# Nanobody substitutions against a galactoside O-acetyltransferase

The target is galactoside O-acetyltransferase from Erysipelotrichales, possibly a single domain of it.

Target sequence: MNIFERLKSGEAIHMRKDKAYQTTALAEMNRCRKLCFTINHSEPDNDLLGSLEQELFSQSMSFSSYFTPPFQVDFGCQMTIGEHVFANHGLICMSAGGITLEAGVMLGPNVSLLTVNHDFNDLQIICCKPTVIKKGAWLGANVTVLPVLRFMKARLLAAAA

Starting nanobody, numbered sequentially along the chain: QVQLVETGGGLVQPGGSLRLSCAASGFDFSKSIMGWARQVPGKGLEWVSYINIRGFTRYQDSVKGRFTISRDNAKSTVYLQMNSLKPEDTAVYYCATYKFYRPGGLRLDSWGQGTQVTVSS

Structure prediction before any mutation:
Amino acid sequence: MNIFERLKSGEAIHMRKDKAYQTTALAEMNRCRKLCFTINHSEPDNDLLGSLEQELFSQSMSFSSYFTPPFQVDFGCQMTIGEHVFANHGLICMSAGGITLEAGVMLGPNVSLLTVNHDFNDLQIICCKPTVIKKGAWLGANVTVLPVLRFMKARLLAAAA
Amino acid sequence: QVQLVETGGGLVQPGGSLRLSCAASGFDFSKSIMGWARQVPGKGLEWVSYINIRGFTRYQDSVKGRFTISRDNAKSTVYLQMNSLKPEDTAVYYCATYKFYRPGGLRLDSWGQGTQVTVSS
Repeated sequence: MNIFERLKSGEAIHMRKDKAYQTTALAEMNRCRKLCFTINHSEPDNDLLGSLEQELFSQSMSFSSYFTPPFQVDFGCQMTIGEHVFANHGLICMSAGGITLEAGVMLGPNVSLLTVNHDFNDLQIICCKPTVIKKGAWLGANVTVLPVLRFMKARLLAAAA
Repeated sequence: QVQLVETGGGLVQPGGSLRLSCAASGFDFSKSIMGWARQVPGKGLEWVSYINIRGFTRYQDSVKGRFTISRDNAKSTVYLQMNSLKPEDTAVYYCATYKFYRPGGLRLDSWGQGTQVTVSS
């Protein structure tokens, strides 16, 4: 299994010792950091932003979907974004464990989608869990989705302060 | 005035190859999303591939792995290398520009006269 499949499976990964993480996973994170920087500091031109977002998510973002900058995504290749998905300003995706946004999902401002847990005894070890936001779901402002939760259609959750 | 001129179409046997070229003028090619669309007999116009200003490419599932789009900004030219051609690929192929709308997604903007590609035994 490649490193991205291993992350999605919840395999315990030692971030400093795993060679595939140190090379392939970190390269993907760096690619996404650069693209997010460019997106977040670009003029709000639809063609430029649309092109950059398609590049960030490779072939995994529907043409009909878009995220409003600023936002951060650490593993663009671990994102799957269906048709007519919209995210408002401030989205944070820690997507190492895989994030699926099904068709019609709407994300309010400052939503955080997290898929990474650290081992309690060794913070250099991560165990990821995939997150799926179901078709037509609408997450309100400041919602944080933790790695162990799945959202049902049209459920609103408030983020913990 | 936007001008897009396709060349390289023709008749080819199944399994064969063709390379389409598109000469572009009348707009800022280096800042444009370029691509190909096709009109399949009995069907509507469908997207085939695009290449963005940074060189990132996407393909329709039915041509992925067989077709390769590329661009040469110095020559204002976009190419489509078509390998392992199938009868289903028979269509008029248009060189095109694309734009993103929010909402609306990726849409065809300008296109050329088209070039016929026929795949037949």

All structures and binding effects here come from computation, not measurement.

## The CDR3 loop

The binder's Tyr101 only grazes target Asn46. Is Y101D worth making?

Result: Probably, yes. A gain in binding is predicted, and this mutant becomes the running best. Asp101 has no lasting contact with the target, so contacts do not explain the gain.

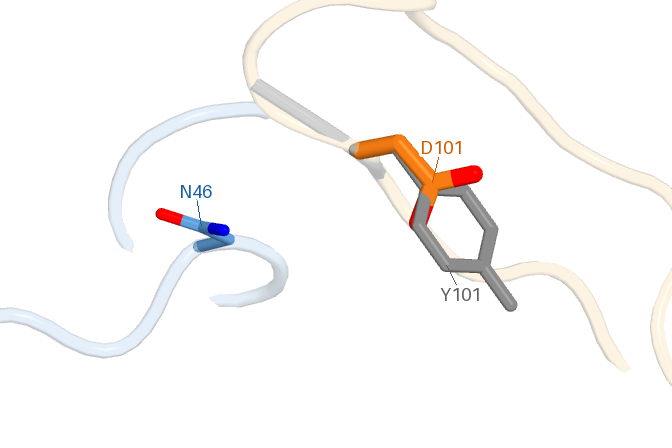
Y101D near target Asn46, with the old side chain gray, the new one orange and target residues blue. The close-ups each come from a single predicted structure, whose polar contacts are dashed; the discussion ignores those that don't recur across predictions.

The binder's Leu106 rests against target Phe63. True or false: L106S would impair recognition?

Result: True, recognition is predicted to suffer badly. Ser106 still touches Phe63, and binder Gly105 gains a backbone hydrogen bond to it, but binder Arg102 loses its salt bridge with target Glu53. A small polar side chain probably covers the aromatic ring less well than leucine.

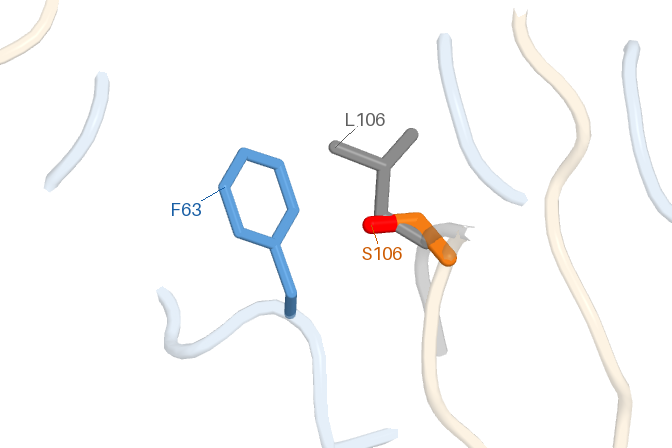
L106S beside target Phe63.

The binder's Arg102 lies against target Asn46, Leu49 and Tyr66 and pairs with Glu53, while its Leu108 makes no stable contact. Does R102I + L108I compromise binding?

Result: Yes, predicted binding falls. Ile102 keeps Asn46 and Tyr66 but loses Leu49 and the salt bridge, and Ile108 stays out of contact. Losing the charge pair is a likely cause, though neither substitution is tested alone.

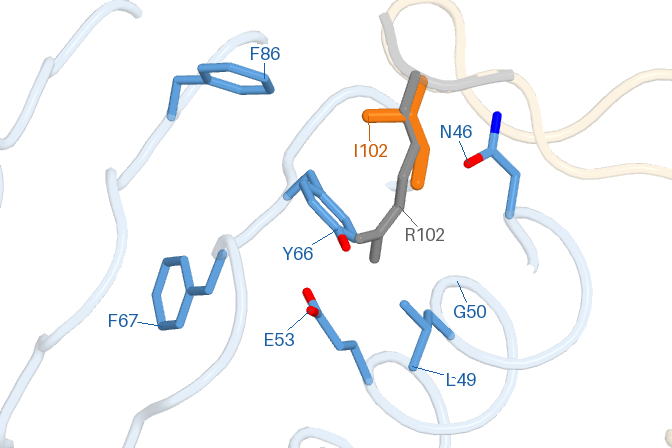
R102I among target Asn46, Leu49, Glu53 and Tyr66.

## CDR1 and CDR2

The binder's Met34 has no regular target contact, and its Asn52 sits against target Ser51. Is M34L + N52S a stronger or weaker binder than the running best?

Result: Stronger, by prediction, and both substitutions carry forward. Leu34 makes no steady contact, and Ser52 only brushes Ser51. Binder Phe56 gains target Ser58, while binder Phe100 trades Ser51 for Asn46. The smaller serine may let these rings settle, but credit belongs to the pair.

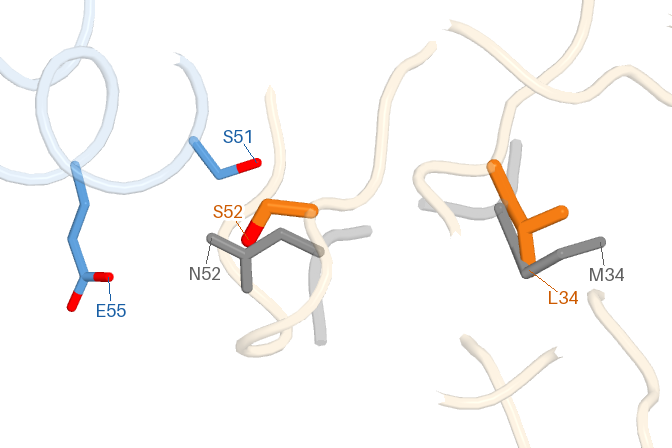
N52S and M34L, with target Ser51 and Glu55.

The binder's Arg58 hydrogen-bonds to target Gln54 and the Met61 backbone, and lies against Gln59 and Phe63. Would R58Y pay off?

Result: Probably not; binding is predicted to fall. Tyr58 touches Gln54, Gln59 and Phe63 without those hydrogen bonds. Binder Phe56 also loses target Gln54 and Ser58, and binder Phe100 loses Phe63, suggesting that a rigid ring here disturbs the surrounding packing.

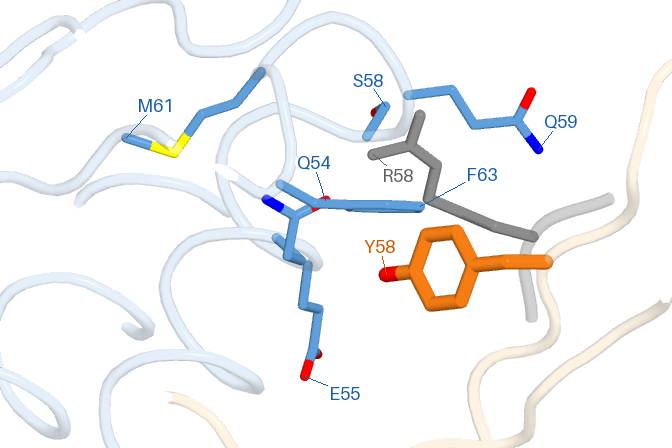
R58Y near target Gln54, Gln59, Met61 and Phe63.

The binder's Tyr50 leans on target Phe63, and its Arg58 contacts target Gln54, Gln59, Met61 and Phe63. True or false: Y50S + R58M would impair recognition?

Result: False; recognition is predicted to improve, making this the running best. Ser50 loses steady contact, while Met58 lies against Gln54, Gln59 and Phe63. Binder Tyr59 gains a backbone hydrogen bond to target Gln59, and binder Arg102 bonds to the target's Phe67 backbone. Arg58's hydrogen bonds thus seem dispensable in this pairing. Flexible methionine may fit where a ring does not, though Y50S could contribute too.

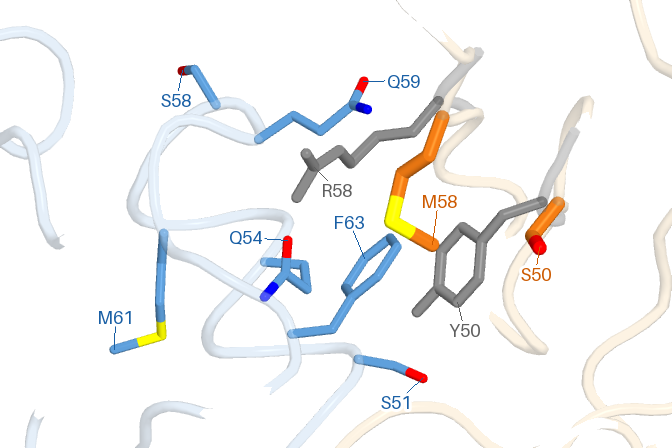
R58M and Y50S near target Gln54, Gln59 and Phe63.

## Along the target helix from Asn46 to Glu55

The binder's Ile53 skims target Leu48. Its Phe100 touches target Asn46, Asp47, Gly50 and Phe63, and its backbone hydrogen-bonds to Asp47. Does I53Y + F100Y compromise binding?

Result: Yes, modelled binding weakens. Tyr53 packs against Leu48 and hydrogen-bonds to its backbone, while Tyr100 keeps the helix contacts but loses Phe63. The added hydroxyl at 100 may suit this spot poorly, although either substitution could be responsible.

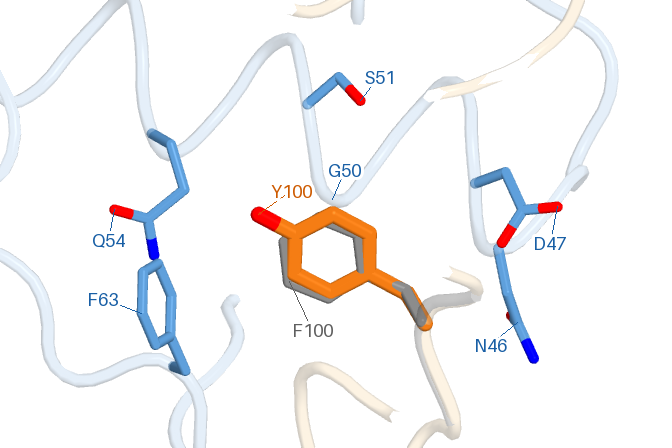
F100Y with target Asn46, Asp47, Gly50 and Phe63.

The binder's Ser52 brushes target Ser51. Its Arg102 touches target Asn46, Leu49 and Tyr66 and bonds to Glu53 and the Phe67 backbone. Is S52D + R102L stronger or weaker than the running best?

Result: Weaker, as predicted. Asp52 hydrogen-bonds to Ser51, which binder Phe100 now touches too. Leu102 keeps the packing and adds Gly50, but cannot bond to Glu53 or Phe67. As with isoleucine, nonpolar contact seems a poor replacement for arginine's charged tip, though Asp52 may share the blame.

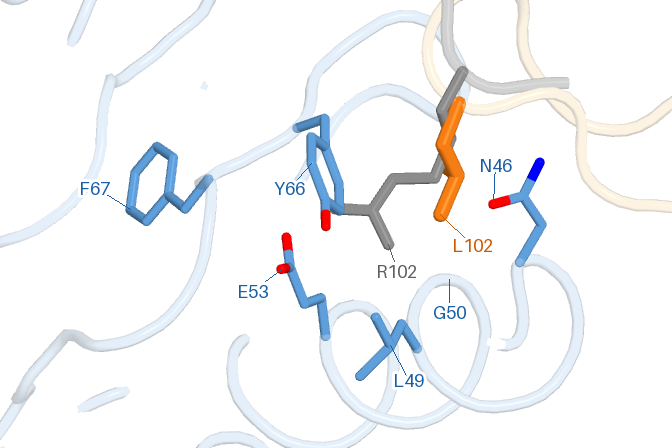
R102L among target Leu49, Glu53, Tyr66 and Phe67.

The binder's Leu106 rests on target Phe63. Is L106W worth trying?

Result: Probably not; a drop in binding is expected. Trp106 reaches target Asp47, Gly50 and Ser51 and adds a backbone hydrogen bond with Phe63. However, binder Phe100 loses packing on Asp47 and Phe63 while gaining Tyr66, and binder Arg102 loses Leu49. Tryptophan probably crowds its neighbours; given the serine mutant, a medium-sized nonpolar residue seems to fit best.

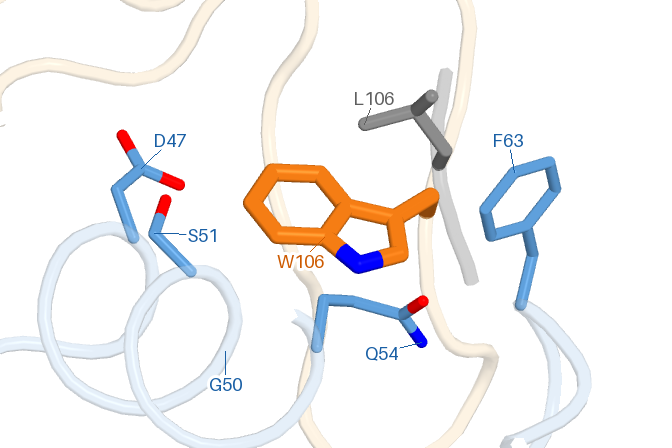
L106W with target Asp47, Gly50, Ser51 and Phe63.

The binder's Arg54 lies on target Leu52 and forms a salt bridge with Glu55, while its Arg102 holds target Glu53 and the nearby patch around Tyr66. True or false: R54F + R102Y would impair recognition?

Result: True, and the predicted loss is large. The mutant has no reliably modelled position on the target, so its contacts cannot be read. Removing the positive partners of both glutamates is a plausible cause.

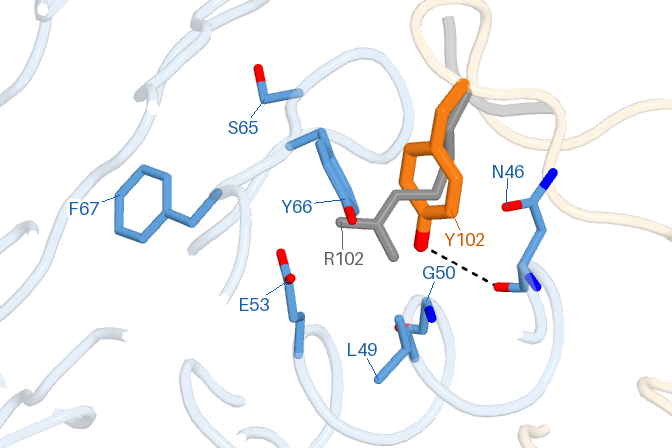
R102Y with target Leu49, Glu53, Tyr66 and Phe67.

The binder's Lys99 forms a salt bridge with target Asp47, as its Arg102 does with target Glu53. Does K99S + R102F compromise binding?

Result: Yes, computed binding drops sharply. Ser99 hardly reaches Asp47. Phe102 touches target Asn46, Gly50, Ser65 and Tyr66 but gives up Leu49, Glu53 and Phe67. The acidic helix probably needs these positive charges, though their separate shares are unknown.

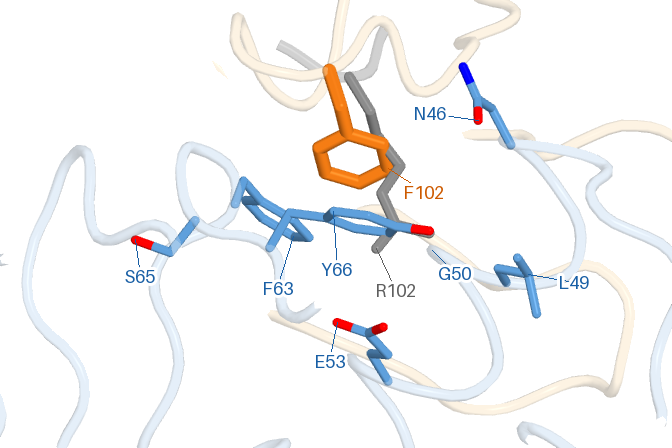
R102F among target Asn46, Gly50, Glu53, Ser65 and Tyr66.

## Where the helix meets the Gln59 and Phe63 loop

The binder's Tyr59 hydrogen-bonds through its backbone to target Gln59, and its Phe100 spans target Asn46, Asp47, Gly50 and Phe63. Is Y59R + F100R stronger or weaker than the running best?

Result: Much weaker, according to the prediction, with no dependable binding arrangement. Arginine may be unable to replace the flat, nonpolar ring at 100, but Y59R could also matter.

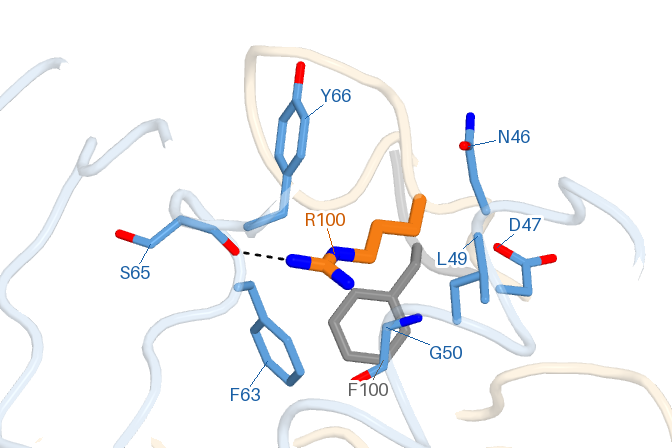
F100R with target Asn46, Asp47, Gly50 and Phe63.

The binder's Arg54 contacts target Leu52 and Glu55, and its Met58 lies against target Gln54, Gln59 and Phe63. Is R54Y + M58S worthwhile?

Result: Probably not; binding is predicted to fall steeply. Tyr54 touches Leu48 and Leu52 but lacks the salt bridge, and Ser58 only skims Gln59 and Phe63. Binder Ile53 gains target Asp47, while binder Tyr59 loses its hydrogen bond. Lost charge and lost packing may both contribute.

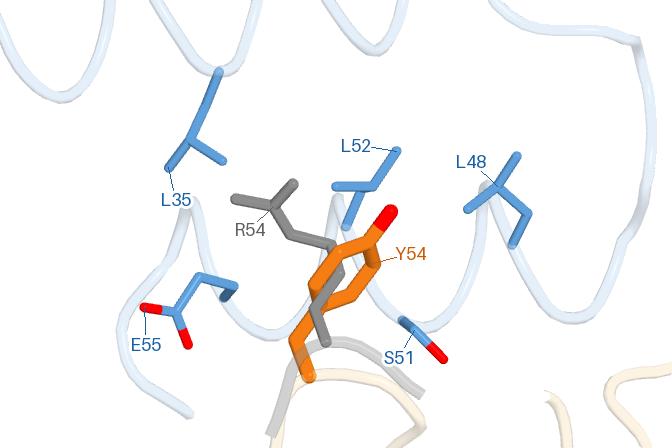
R54Y near target Leu48, Leu52 and Glu55.

The binder's Phe56 covers target Gln54, Glu55 and Ser58, and its Gly105 grazes target Phe63 and Ser64. True or false: F56Y + G105K would impair recognition?

Result: True, a severe loss is predicted. Tyr56 keeps those contacts and hydrogen-bonds to the target's Gln59 backbone, while Lys105 only brushes Phe63. Binder Ile53, Asp101 and Pro103 gain contacts, but binder Phe100 loses Phe63 and binder Arg102 loses Asn46 and Leu49. Replacing flexible glycine may reshape CDR3, though the pair cannot be separated.

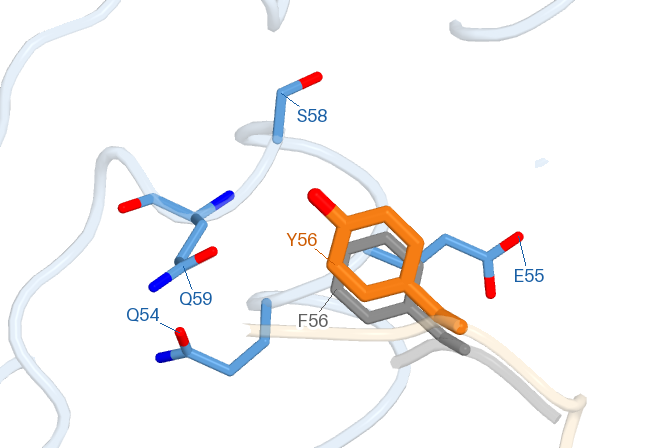
F56Y near target Gln54, Glu55, Ser58 and Gln59.

The binder's Phe100 sits between the target's helix and Phe63, and its Pro103 lightly touches target Tyr66. Does F100A + P103V compromise binding?

Result: Yes, predicted binding is far poorer, and no trustworthy placement emerges. Alanine removes a well-packed ring and valine removes proline's backbone restraint; either could unsettle CDR3.

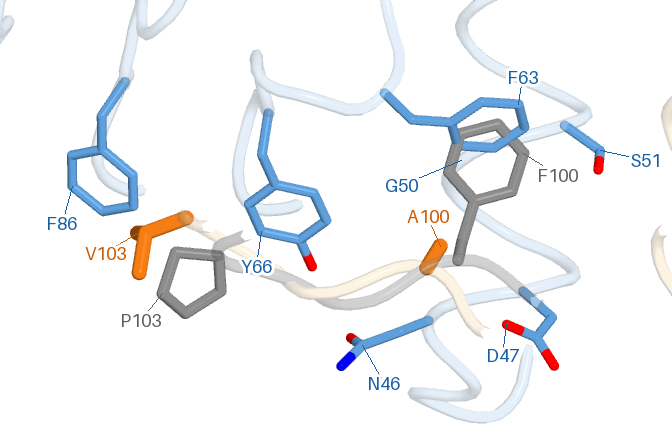
F100A and P103V with target Asp47, Gly50, Phe63 and Tyr66.

## What this target wants from a binder

The best design carries M34L + Y50S + N52S + R58M + Y101D. It is predicted to bind far better than the start, with a confidently modelled interface.

Final sequence: QVQLVETGGGLVQPGGSLRLSCAASGFDFSKSILGWARQVPGKGLEWVSSISIRGFTMYQDSVKGRFTISRDNAKSTVYLQMNSLKPEDTAVYYCATYKFDRPGGLRLDSWGQGTQVTVSS

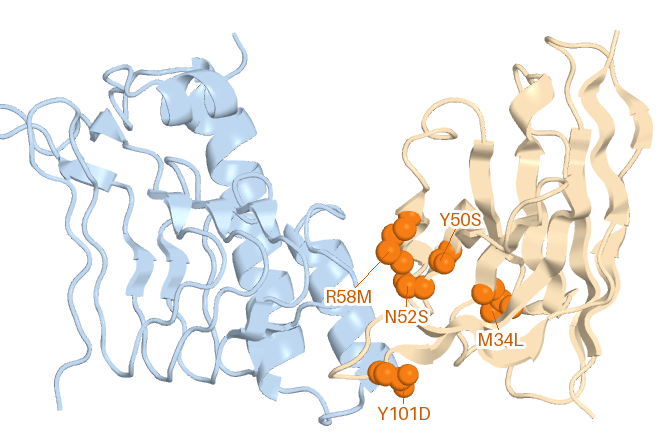
The final complex, with the target pale blue, the binder pale orange and side chains that differ from the start as orange spheres.

The predictions favor positive charges facing the target's acidic helix: binder Lys99 for Asp47, Arg102 for Glu53 and Arg54 for Glu55. Every mutant replacing one of these fares worse, though each also carries another substitution.

They also favor nonpolar cover for target Phe63, supplied by binder Trp47, Met58, Phe100 and Leu106. Leucine beats both serine and tryptophan at 106, and position 58 appears to suit a long, flexible chain. Binder Ile33 and Phe56 complete the packing along the helix, and Tyr59 adds a backbone hydrogen bond. Serine at 50 and 52, leucine at 34 and aspartate at 101 accompany the gains despite little direct contact.

The predictions argue against trading salt bridges for nonpolar packing, placing tyrosine at 58, or disturbing Phe100 and the turn through Pro103 and Gly105, although the evidence for that stretch comes only from paired substitutions. An extra hydrogen bond is not enough to make a substitution favorable when established contacts are lost alongside it.